The binder covers a patch of β-strands and flanking loops on a bacterial protein with an intradiol ring-cleavage dioxygenase domain. It is a nanobody with three binding loops, CDR1 to CDR3. All structures and binding effects here are computed, not measured.

Target: MGPFYKPGAPYRHSVGTGYLLFGTVKSAEDCSPIPAATVELWMTGPEGRYGDEWWATLFSAKNGTYYFTSHAPTEFGSRRPHIHIRVTAEGFKPMVTQHYPVKDAGEGQFDLILIPLAVLD

Starting nanobody: QVQLQESGGGLVQPGGSLRLSCAASGSIDNLIAMGWYRQDPGKGRELVALIFEDGGTFYAGSVKGRFTISRDNAKNTVYLEMSSLKPEDTAVYYCNALRFGGSSPNRRFWGQGTQVTVSS

In silico complex, binder last:
């Protein structure tokens, strides 16, 4: 996990407006959807700093889908805008990844693929 | 499988209002989201507004505060109430539905589009 990860972020679907991230949490084994997965998201604010305002925890729906809204991605210094994502679910290896919005896009579809713990053994 | 019928477009003066409707039919039991995209000639489709199955909504920054999306589940119809219309809102508006794919990828369905023109 990155140095800015912080457990216990508030449950919410939104930290801002301007960008929509959505997708489905799925098993790597058979692409079946994973309901009630915990999805934690954190990103820099519009000023390029991490802080509690830019963190969220949400859960995938019964059909495995999730959605999250944030401020429009902006460049800060030489770094590309990105959203950190940690996903956990019963019976699956925890996953940490990053989503990189396409420049000037108002939305991104990003599926979250978890490896079952039994397959790892 | 999913058919989408839009209505409600037209010509309106700046500052005016319109209501778009989109009726869904076919295999509609597992829609994740419905809403509208819009397109200027020669450009890609831009997301305007979505409503998710749990009632959550998303609006593009350029329309937030002026447009309202809502859903009538009994009619399987989504509405876009557009107010304070500007010339920049001129576009073809396409209804979109995102259908849950299970173990397959989710699939998008599109209407034929309805023209909205905001001009003096």
């Amino acid at each position: 996990m990155g140095p800015f990860y912080k457990p216990g972020a508030p449950y919410r679907h939104s930290v801002g407006t301007g960008y929509l991230l959505f997708g489905t949490v799925k098993s790597a084994e058979d692409c079946s959807p994973i309901p009630a997965a915990t999805v934690e998201l954190w990103m820099t604010g519009p000023e390029g700093r991490y802080g509690d305002e830019w963190w969220a925890t949400l859960f995938s729906a019964k059909n495995g889908t999730y959605y999250f809204t944030s401020h429009a991605p902006t460049e800060f210094g030489s770094r590309r805008p990105h959203i950190h994502i940690r996903v956990t679910a019963e019976g699956f290896k925890p996953m940490v990844t990053q989503h990189y919005p396409v420049k000037d896009a108002g939305e991104g579809q990003f599926d979250l693929i978890l490896i079952p713990l039994a397959v790892l053994d | 499988q999913v058919q989408l019928q839009e209505s409600g477009g037209g010509l309106v003066q700046p500052g005016g209002s319109l209501r778009l409707s989109c009726a869904a039919s076919g295999s509609i039991d597992n829609l994740i989201a419905m809403g509208w995209y819009r397109q200027d000639p020669g450009k890609g489709r831009e997301l305007v507004a979505l409503i998710f199955e749990d009632g959550g909504t998303f609006y593009a920054g350029s329309v937030k505060g002026r447009f309202t999306i809502s859903r009538d589940n009994a009619k399987n119809t989504v509405y876009l109430e557009m107010s304070s219309l500007k010339p920049e809102d001129t576009a073809v508006y396409y209804c979109n539905a995102l259908r849950f794919g299970g173990s397959s990828p989710n699939r998008r369905f599109w209407g034929q589009g309805t023209q909205v023109t905001v001009s003096s």

Numbering runs sequentially along each chain, without antibody conventions. Every change is to the nanobody, and each trial is compared with the parent sequence, the best design so far.

Would valine in place of Ile32, tyrosine in place of Ser103 and glycine in place of Pro105 be preferred over the parent sequence? Ile32 rests on target Thr65, Ser103 rests on Cys31, and Pro105 grazes Lys26. No, the parent is predicted to bind better. The tyrosine adds target Asp30 while the other contacts persist, so they do not explain the loss.

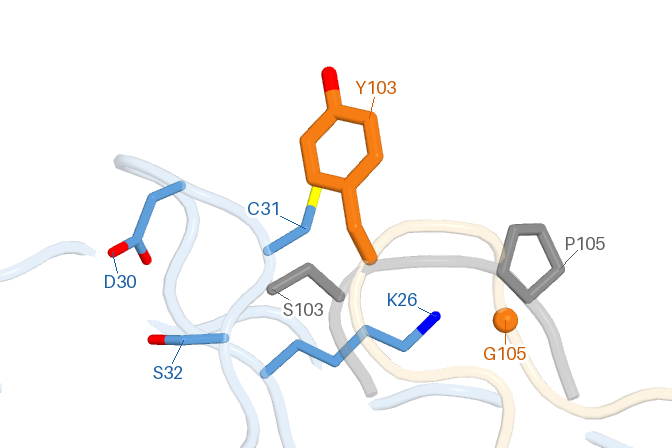
Tyrosine at 103 and glycine at 105 near target Lys26, Asp30 and Cys31, with old side chains gray, new ones orange and target residues blue. Each close-up shows one of several predicted models, with close polar atoms joined by dashes; the text follows the consensus of the predictions, so the two can differ.

Is glycine in place of Pro105 alone, at CDR3's light contact with target Lys26, expected to enhance or reduce affinity? It is expected to reduce it. That contact fades, and the binder's Glu53 loses its hydrogen bond to target Asn63. Proline may help brace this version of the loop.

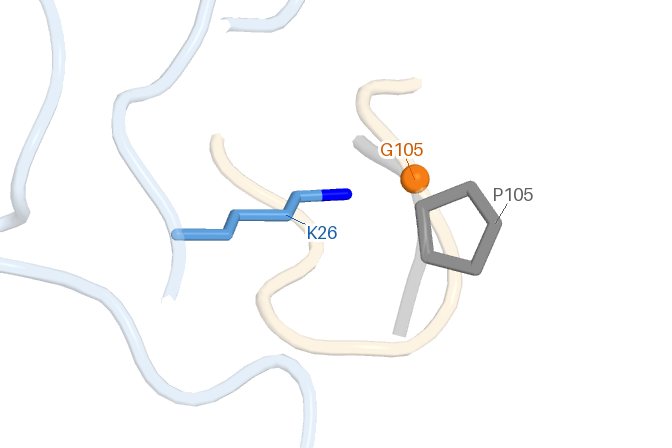
Glycine in place of Pro105, near target Lys26.

Good or bad for binding: isoleucine in place of Leu31, lysine in place of Leu98 and isoleucine in place of Asn106? Leu31 has no stable contact, Leu98 lies against target Phe22, and Asn106 hydrogen-bonds to Thr24. Good, by prediction, and this becomes the parent sequence. Lys98 keeps target Phe22 and adds a salt bridge to Glu107. Ile106 settles against target Phe22, Gly23 and Thr65, its backbone bonding to Gln109. Charge pairing and nonpolar burial may both help, though neither is isolated.

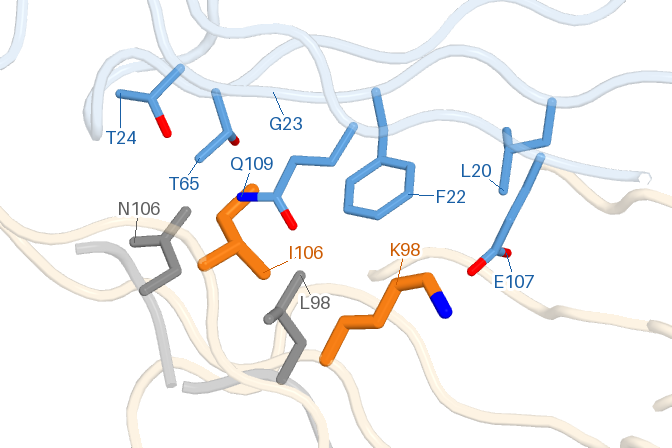
Lysine at 98 and isoleucine at 106, with target Phe22, Thr65, Glu107 and Gln109.

Would tyrosine in place of Phe52, proline in place of Gly102 and leucine in place of Arg108 improve on the parent? Phe52 sits on target Leu20 and Tyr67, Gly102 brushes Lys26, Cys31 and Pro33, and Arg108 pairs with Glu107. No, the parent is predicted to bind far better. The nanobody docks differently, with Tyr52 bonding to the target backbone at Gly18, Tyr19 and Gly106, and the other new residues disengaged. The added hydroxyl may suit the original nonpolar site poorly.

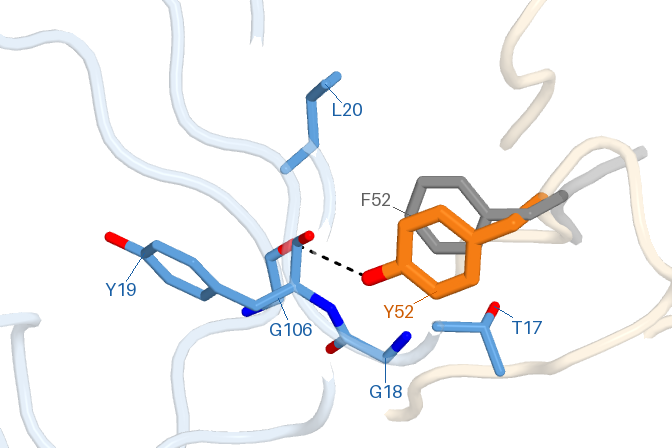
Tyrosine in place of Phe52 near target Gly18, Tyr19 and Gly106, with the old binder laid onto the new pose.

Is affinity expected to rise or fall with phenylalanine in place of Tyr59, tyrosine in place of Lys98, isoleucine in place of Ser104 and glutamate in place of Pro105? Lys98 engages target Phe22 and Glu107, and Ser104's backbone bonds to Lys26; the others touch only lightly. It is expected to fall sharply. No reliable docking emerges, and losing Lys98's salt bridge is one possible cause.

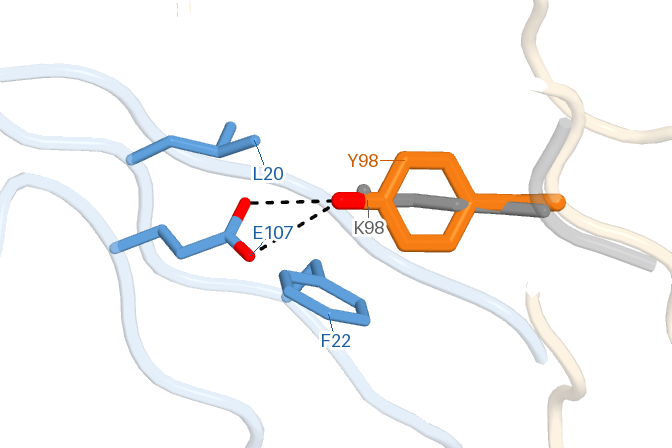
Tyrosine in place of Lys98, with target Leu20, Phe22 and Glu107.

Good or bad: tryptophan in place of Phe52, histidine in place of Ser103 and tyrosine in place of Ile106? These positions meet the target around Leu20, Cys31 and Phe22, respectively. Very bad, by prediction. The binder finds no dependable placement, perhaps because larger rings crowd closely fitted sites.

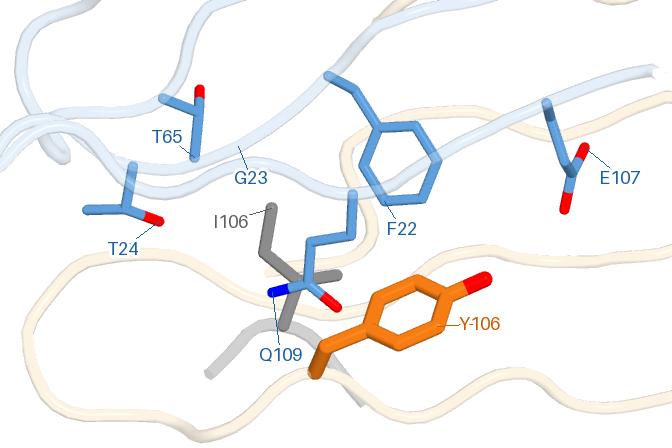
Tyrosine in place of Ile106, with target Phe22, Gly23 and Thr65.

Would tyrosine in place of Ser103 alone be preferred? The serine touches target Cys31 and bonds to Lys26 through its backbone. No, neither sequence is predicted to bind better, and the parent stays. The ring adds target Asp30 and Ser32, but this loop surface seems to offer little reward for extra coverage.

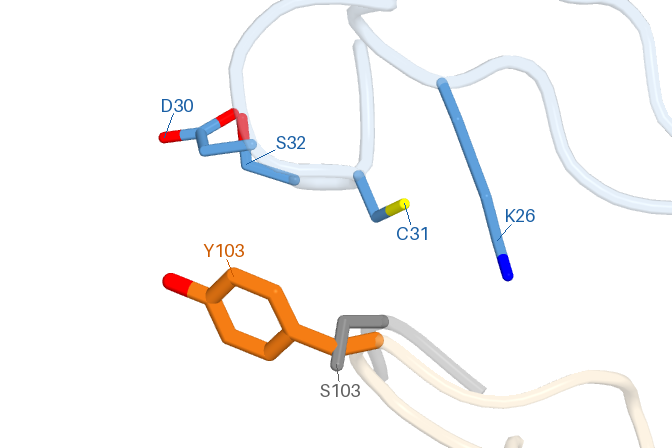
Tyrosine in place of Ser103, with target Lys26, Asp30, Cys31 and Ser32.

Are leucine in place of Phe58, aspartate in place of Tyr59 and arginine in place of Ser104 expected to enhance or reduce affinity? Phe58 covers target Gly18, Tyr19 and Thr69, Tyr59 skims Thr17 and Gly18, and Ser104 bonds to Lys26. A large reduction is expected. Leu58 shifts to target Tyr67 and Thr69, the binder's Phe52 leaves target Leu20, and Arg104 lacks the backbone bond. Weakened aromatic packing is a plausible contributor.

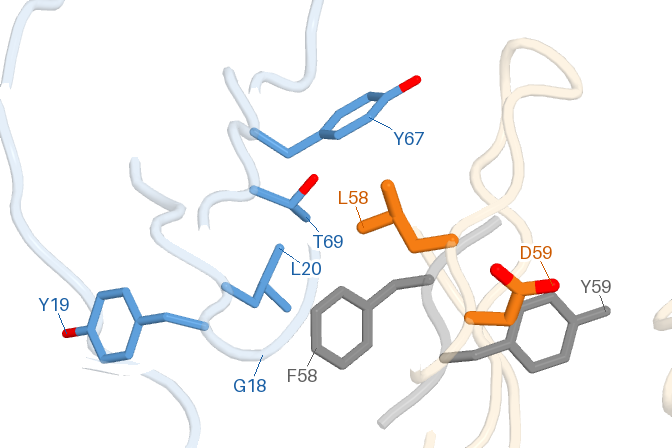
Leucine at 58 and aspartate at 59, near target Gly18, Tyr19, Tyr67 and Thr69.

Good or bad for binding: threonine in place of Ile28, valine in place of Ile32, isoleucine in place of Met34 and tyrosine in place of Ser103? Of these, only Ile32 and Ser103 touch the target, chiefly at Thr65 and Cys31. The prediction is good, and all four changes carry forward. Val32 makes lighter contact, Tyr103 spreads over target Asp30 to Ser32, and the binder's Glu53 bonds to target Asn63. Since the tyrosine alone was neutral, the CDR1 changes probably contribute, perhaps by reshaping their loop.

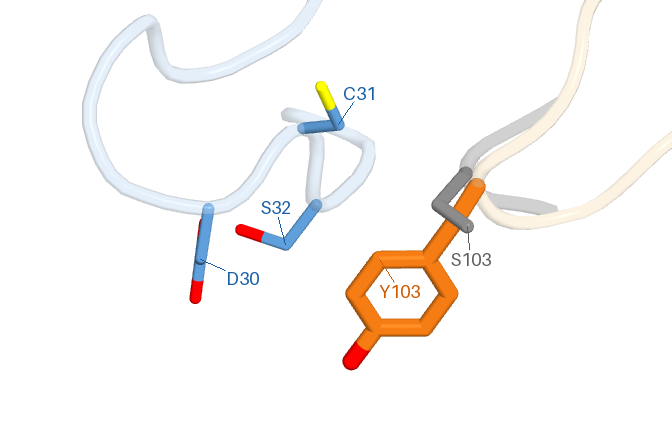
Tyrosine in place of Ser103, beside target Asp30, Cys31 and Ser32.

Would glutamine in place of Arg108, which forms a salt bridge with target Glu107, be preferred over the parent? Yes, it is predicted to bind better and becomes the parent sequence. Gln108 only grazes target Phe22 and Glu107, so contacts do not explain the gain. With the binder's Lys98 already pairing with that glutamate, the arginine may be redundant.

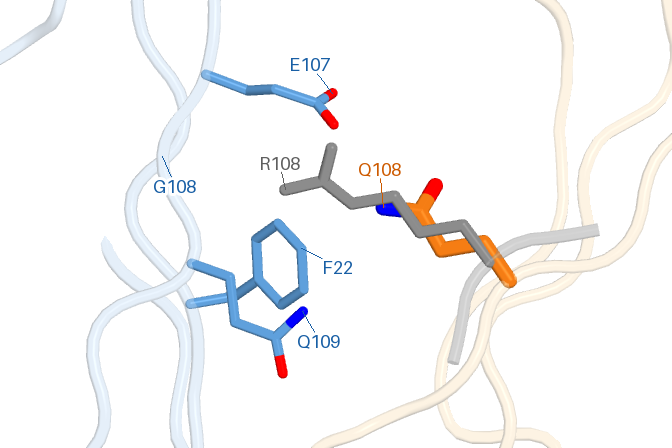
Glutamine in place of Arg108, near target Phe22 and Glu107.

Is affinity expected to rise or fall with tyrosine in place of Phe52, serine in place of Asp54 and leucine in place of Phe100? Phe52 contacts target Leu20 and Tyr67, Asp54 hydrogen-bonds to Tyr67, and Phe100 covers Pro33, Asn63 and Thr65. A steep fall is expected. The binder repositions, bringing Ser54 to target Thr17 and Leu100 to target Tyr67. Tyr52 again bonds to the target backbone, which casts suspicion on its hydroxyl without isolating it.

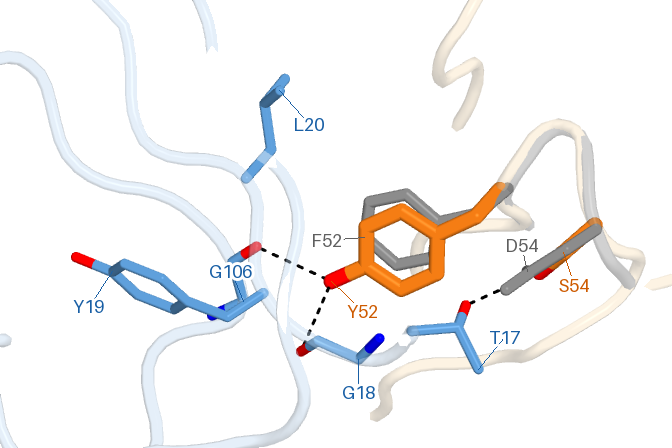
Tyrosine at 52 and serine at 54 near target Thr17, Gly18 and Gly106, with the old binder laid onto the new pose.

Good or bad: valine in place of Gly101, leucine in place of Gly102, glycine in place of Pro105 and asparagine in place of Gln108? These CDR3 residues touch the target lightly at most. Neither, by prediction, so the parent stays. Leu102 meets target Pro33 and the binder's Asn30 bonds to target Asn63, while backbone bonds to target Lys26 disappear. Gains and losses may cancel.

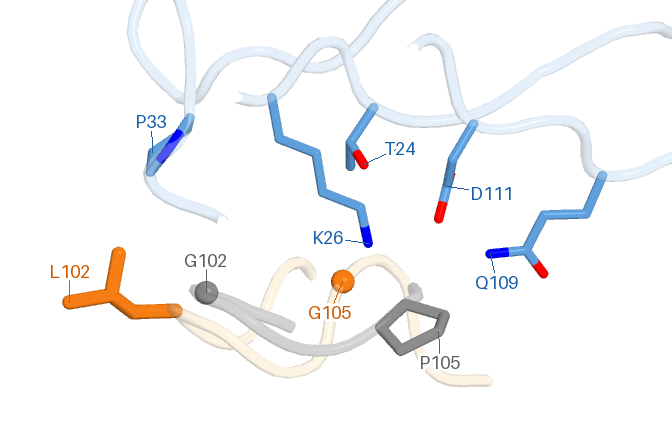
Leucine at 102 and glycine at 105, near target Thr24, Lys26 and Pro33.

Would serine in place of Asp29, a CDR1 residue with no lasting target contact, be preferred? No, predicted binding is about equal, and the parent is kept. The serine also stays clear of the target, which probably explains the indifference.

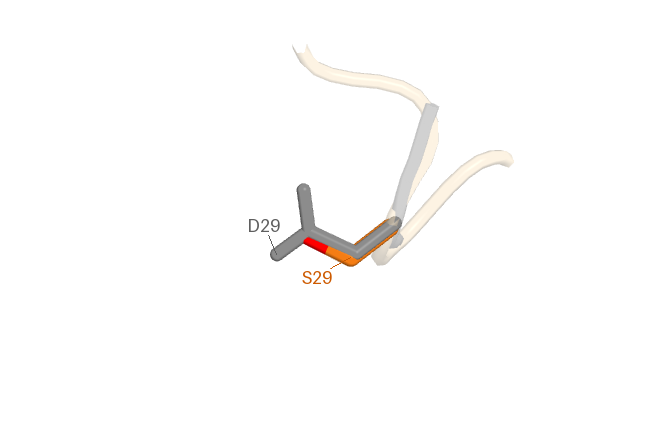
Serine in place of Asp29, with no target residue close enough to draw.

Is tyrosine in place of Leu50, which just reaches target Leu20, expected to enhance or reduce affinity? It is expected to reduce it greatly. Tyr50 makes fuller contact with target Leu20, so the contacts alone would mislead. Its bulk or hydroxyl may be hard to accommodate within the interface.

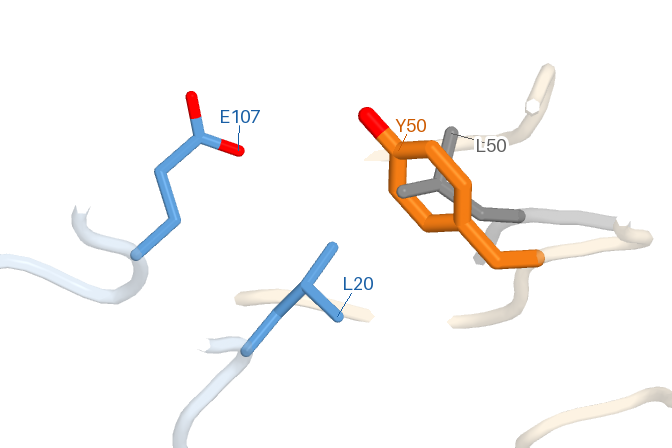
Tyrosine in place of Leu50, near target Leu20 and Glu107.

Good or bad for binding: leucine in place of Asp54, tyrosine in place of Phe100 and arginine in place of Ile106? Asp54 bonds to target Tyr67, while Phe100 and Ile106 flank target Thr65. The prediction is very bad. No trustworthy complex forms; removing a hydrogen-bonding group and putting charge against target Phe22 could each contribute.

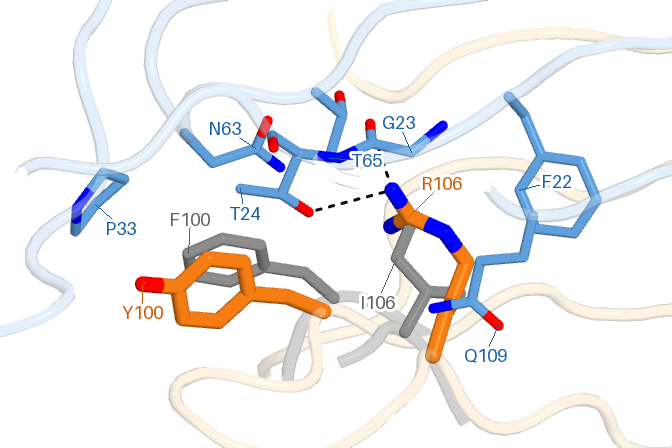
Tyrosine at 100 and arginine at 106, with target Phe22, Pro33, Asn63 and Thr65.

Would leucine in place of Val32, arginine in place of Tyr103, glycine in place of Pro105 and lysine in place of Gln108 be preferred? Tyr103 engages target Lys26, Cys31 and Ser32, while the rest make glancing contacts. No, neither sequence is predicted to bind better, and the parent remains. Leu32 reaches target Phe22 and Thr65, and Lys108 pairs with target Glu107. Arg103 disengages and backbone bonds to target Lys26 and Gln109 go, possibly offsetting those additions.

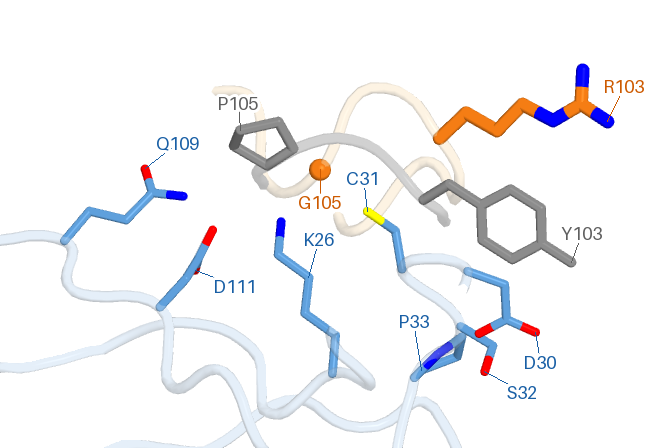
Arginine at 103 and glycine at 105, near target Lys26, Cys31 and Ser32.

Are alanine in place of Phe52, tryptophan in place of Asp54, methionine in place of Phe58 and threonine in place of Ile106 expected to enhance or reduce affinity? The first three span target Gly18 to Leu20, Tyr67 and Thr69, and Ile106 lies against target Phe22. A severe reduction is expected. No convincing binding position remains, plausibly because so much nonpolar packing is altered at once.

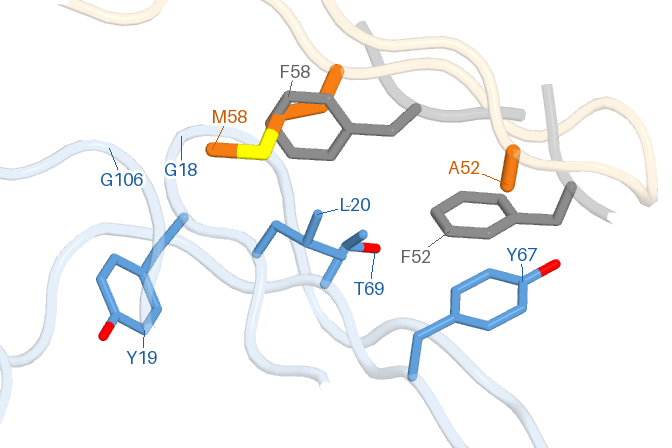
Alanine at 52 and methionine at 58, with target Tyr19, Leu20, Tyr67 and Thr69.

Good or bad for binding: leucine in place of Ile106? The isoleucine fits against target Phe22, Gly23 and Thr65, with a backbone bond to Gln109. Bad, by prediction. Leucine keeps target Phe22 and Gly23 but loses Thr65 and the bond, and the binder's Phe100 also leaves Thr65. The two side chains are isomers, so branching shape probably matters.

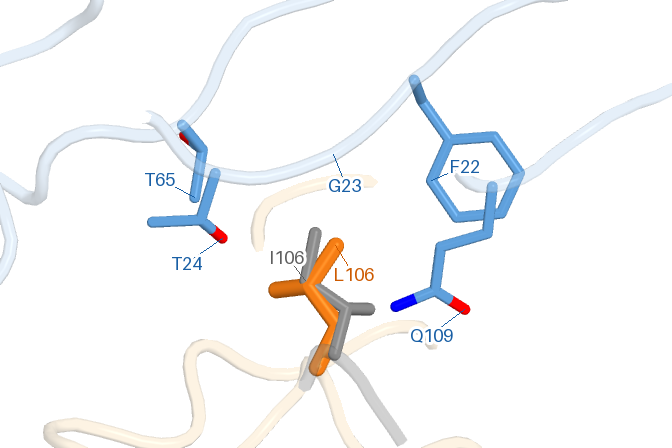
Leucine in place of Ile106, with target Phe22, Gly23, Thr65 and Gln109.

The best design overall is the parent sequence that gained Gln108, and it is predicted to bind far better than the start. It also carries Thr28, Ile31, Val32, Ile34, Lys98, Tyr103 and Ile106.

Final nanobody: QVQLQESGGGLVQPGGSLRLSCAASGSTDNIVAIGWYRQDPGKGRELVALIFEDGGTFYAGSVKGRFTISRDNAKNTVYLEMSSLKPEDTAVYYCNAKRFGGYSPIRQFWGQGTQVTVSS

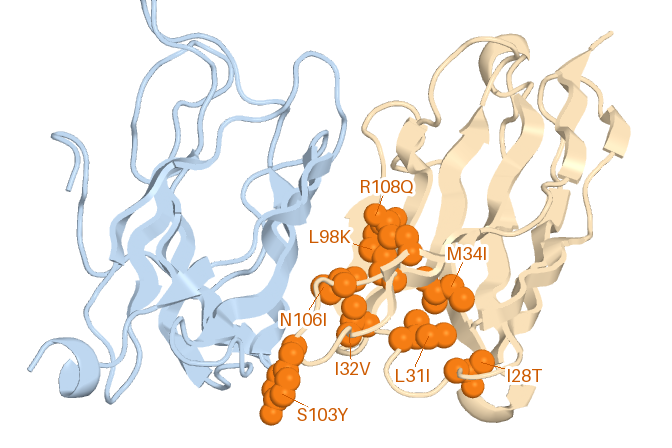
The final complex, with the target pale blue, the binder pale orange and side chains that differ from the start as orange spheres.

The predictions favor nonpolar side chains fitted closely to this target's strands: Phe52 on target Leu20 and Tyr67, Phe58 on Gly18, Tyr19 and Thr69, and Ile106 on Phe22, Gly23 and Thr65. The binder's Phe100 extends this coverage to target Pro33. Polar support comes from Lys98 and Tyr37 at target Glu107, Asp54 at target Tyr67, Glu53 at target Asn63, and CDR3 backbone bonds to target Lys26 and Gln109. Binder positions 29 and 103 appear more forgiving.

Single changes argue against tyrosine at 50, leucine at 106, arginine rather than glutamine at 108 and, in the starting loop, glycine at 105. Replacing Phe52, Asp54, Phe58 or Phe100 is also disfavored, though only in combined changes. Overall, the predictions favor exact fit over added bulk or additional contacts.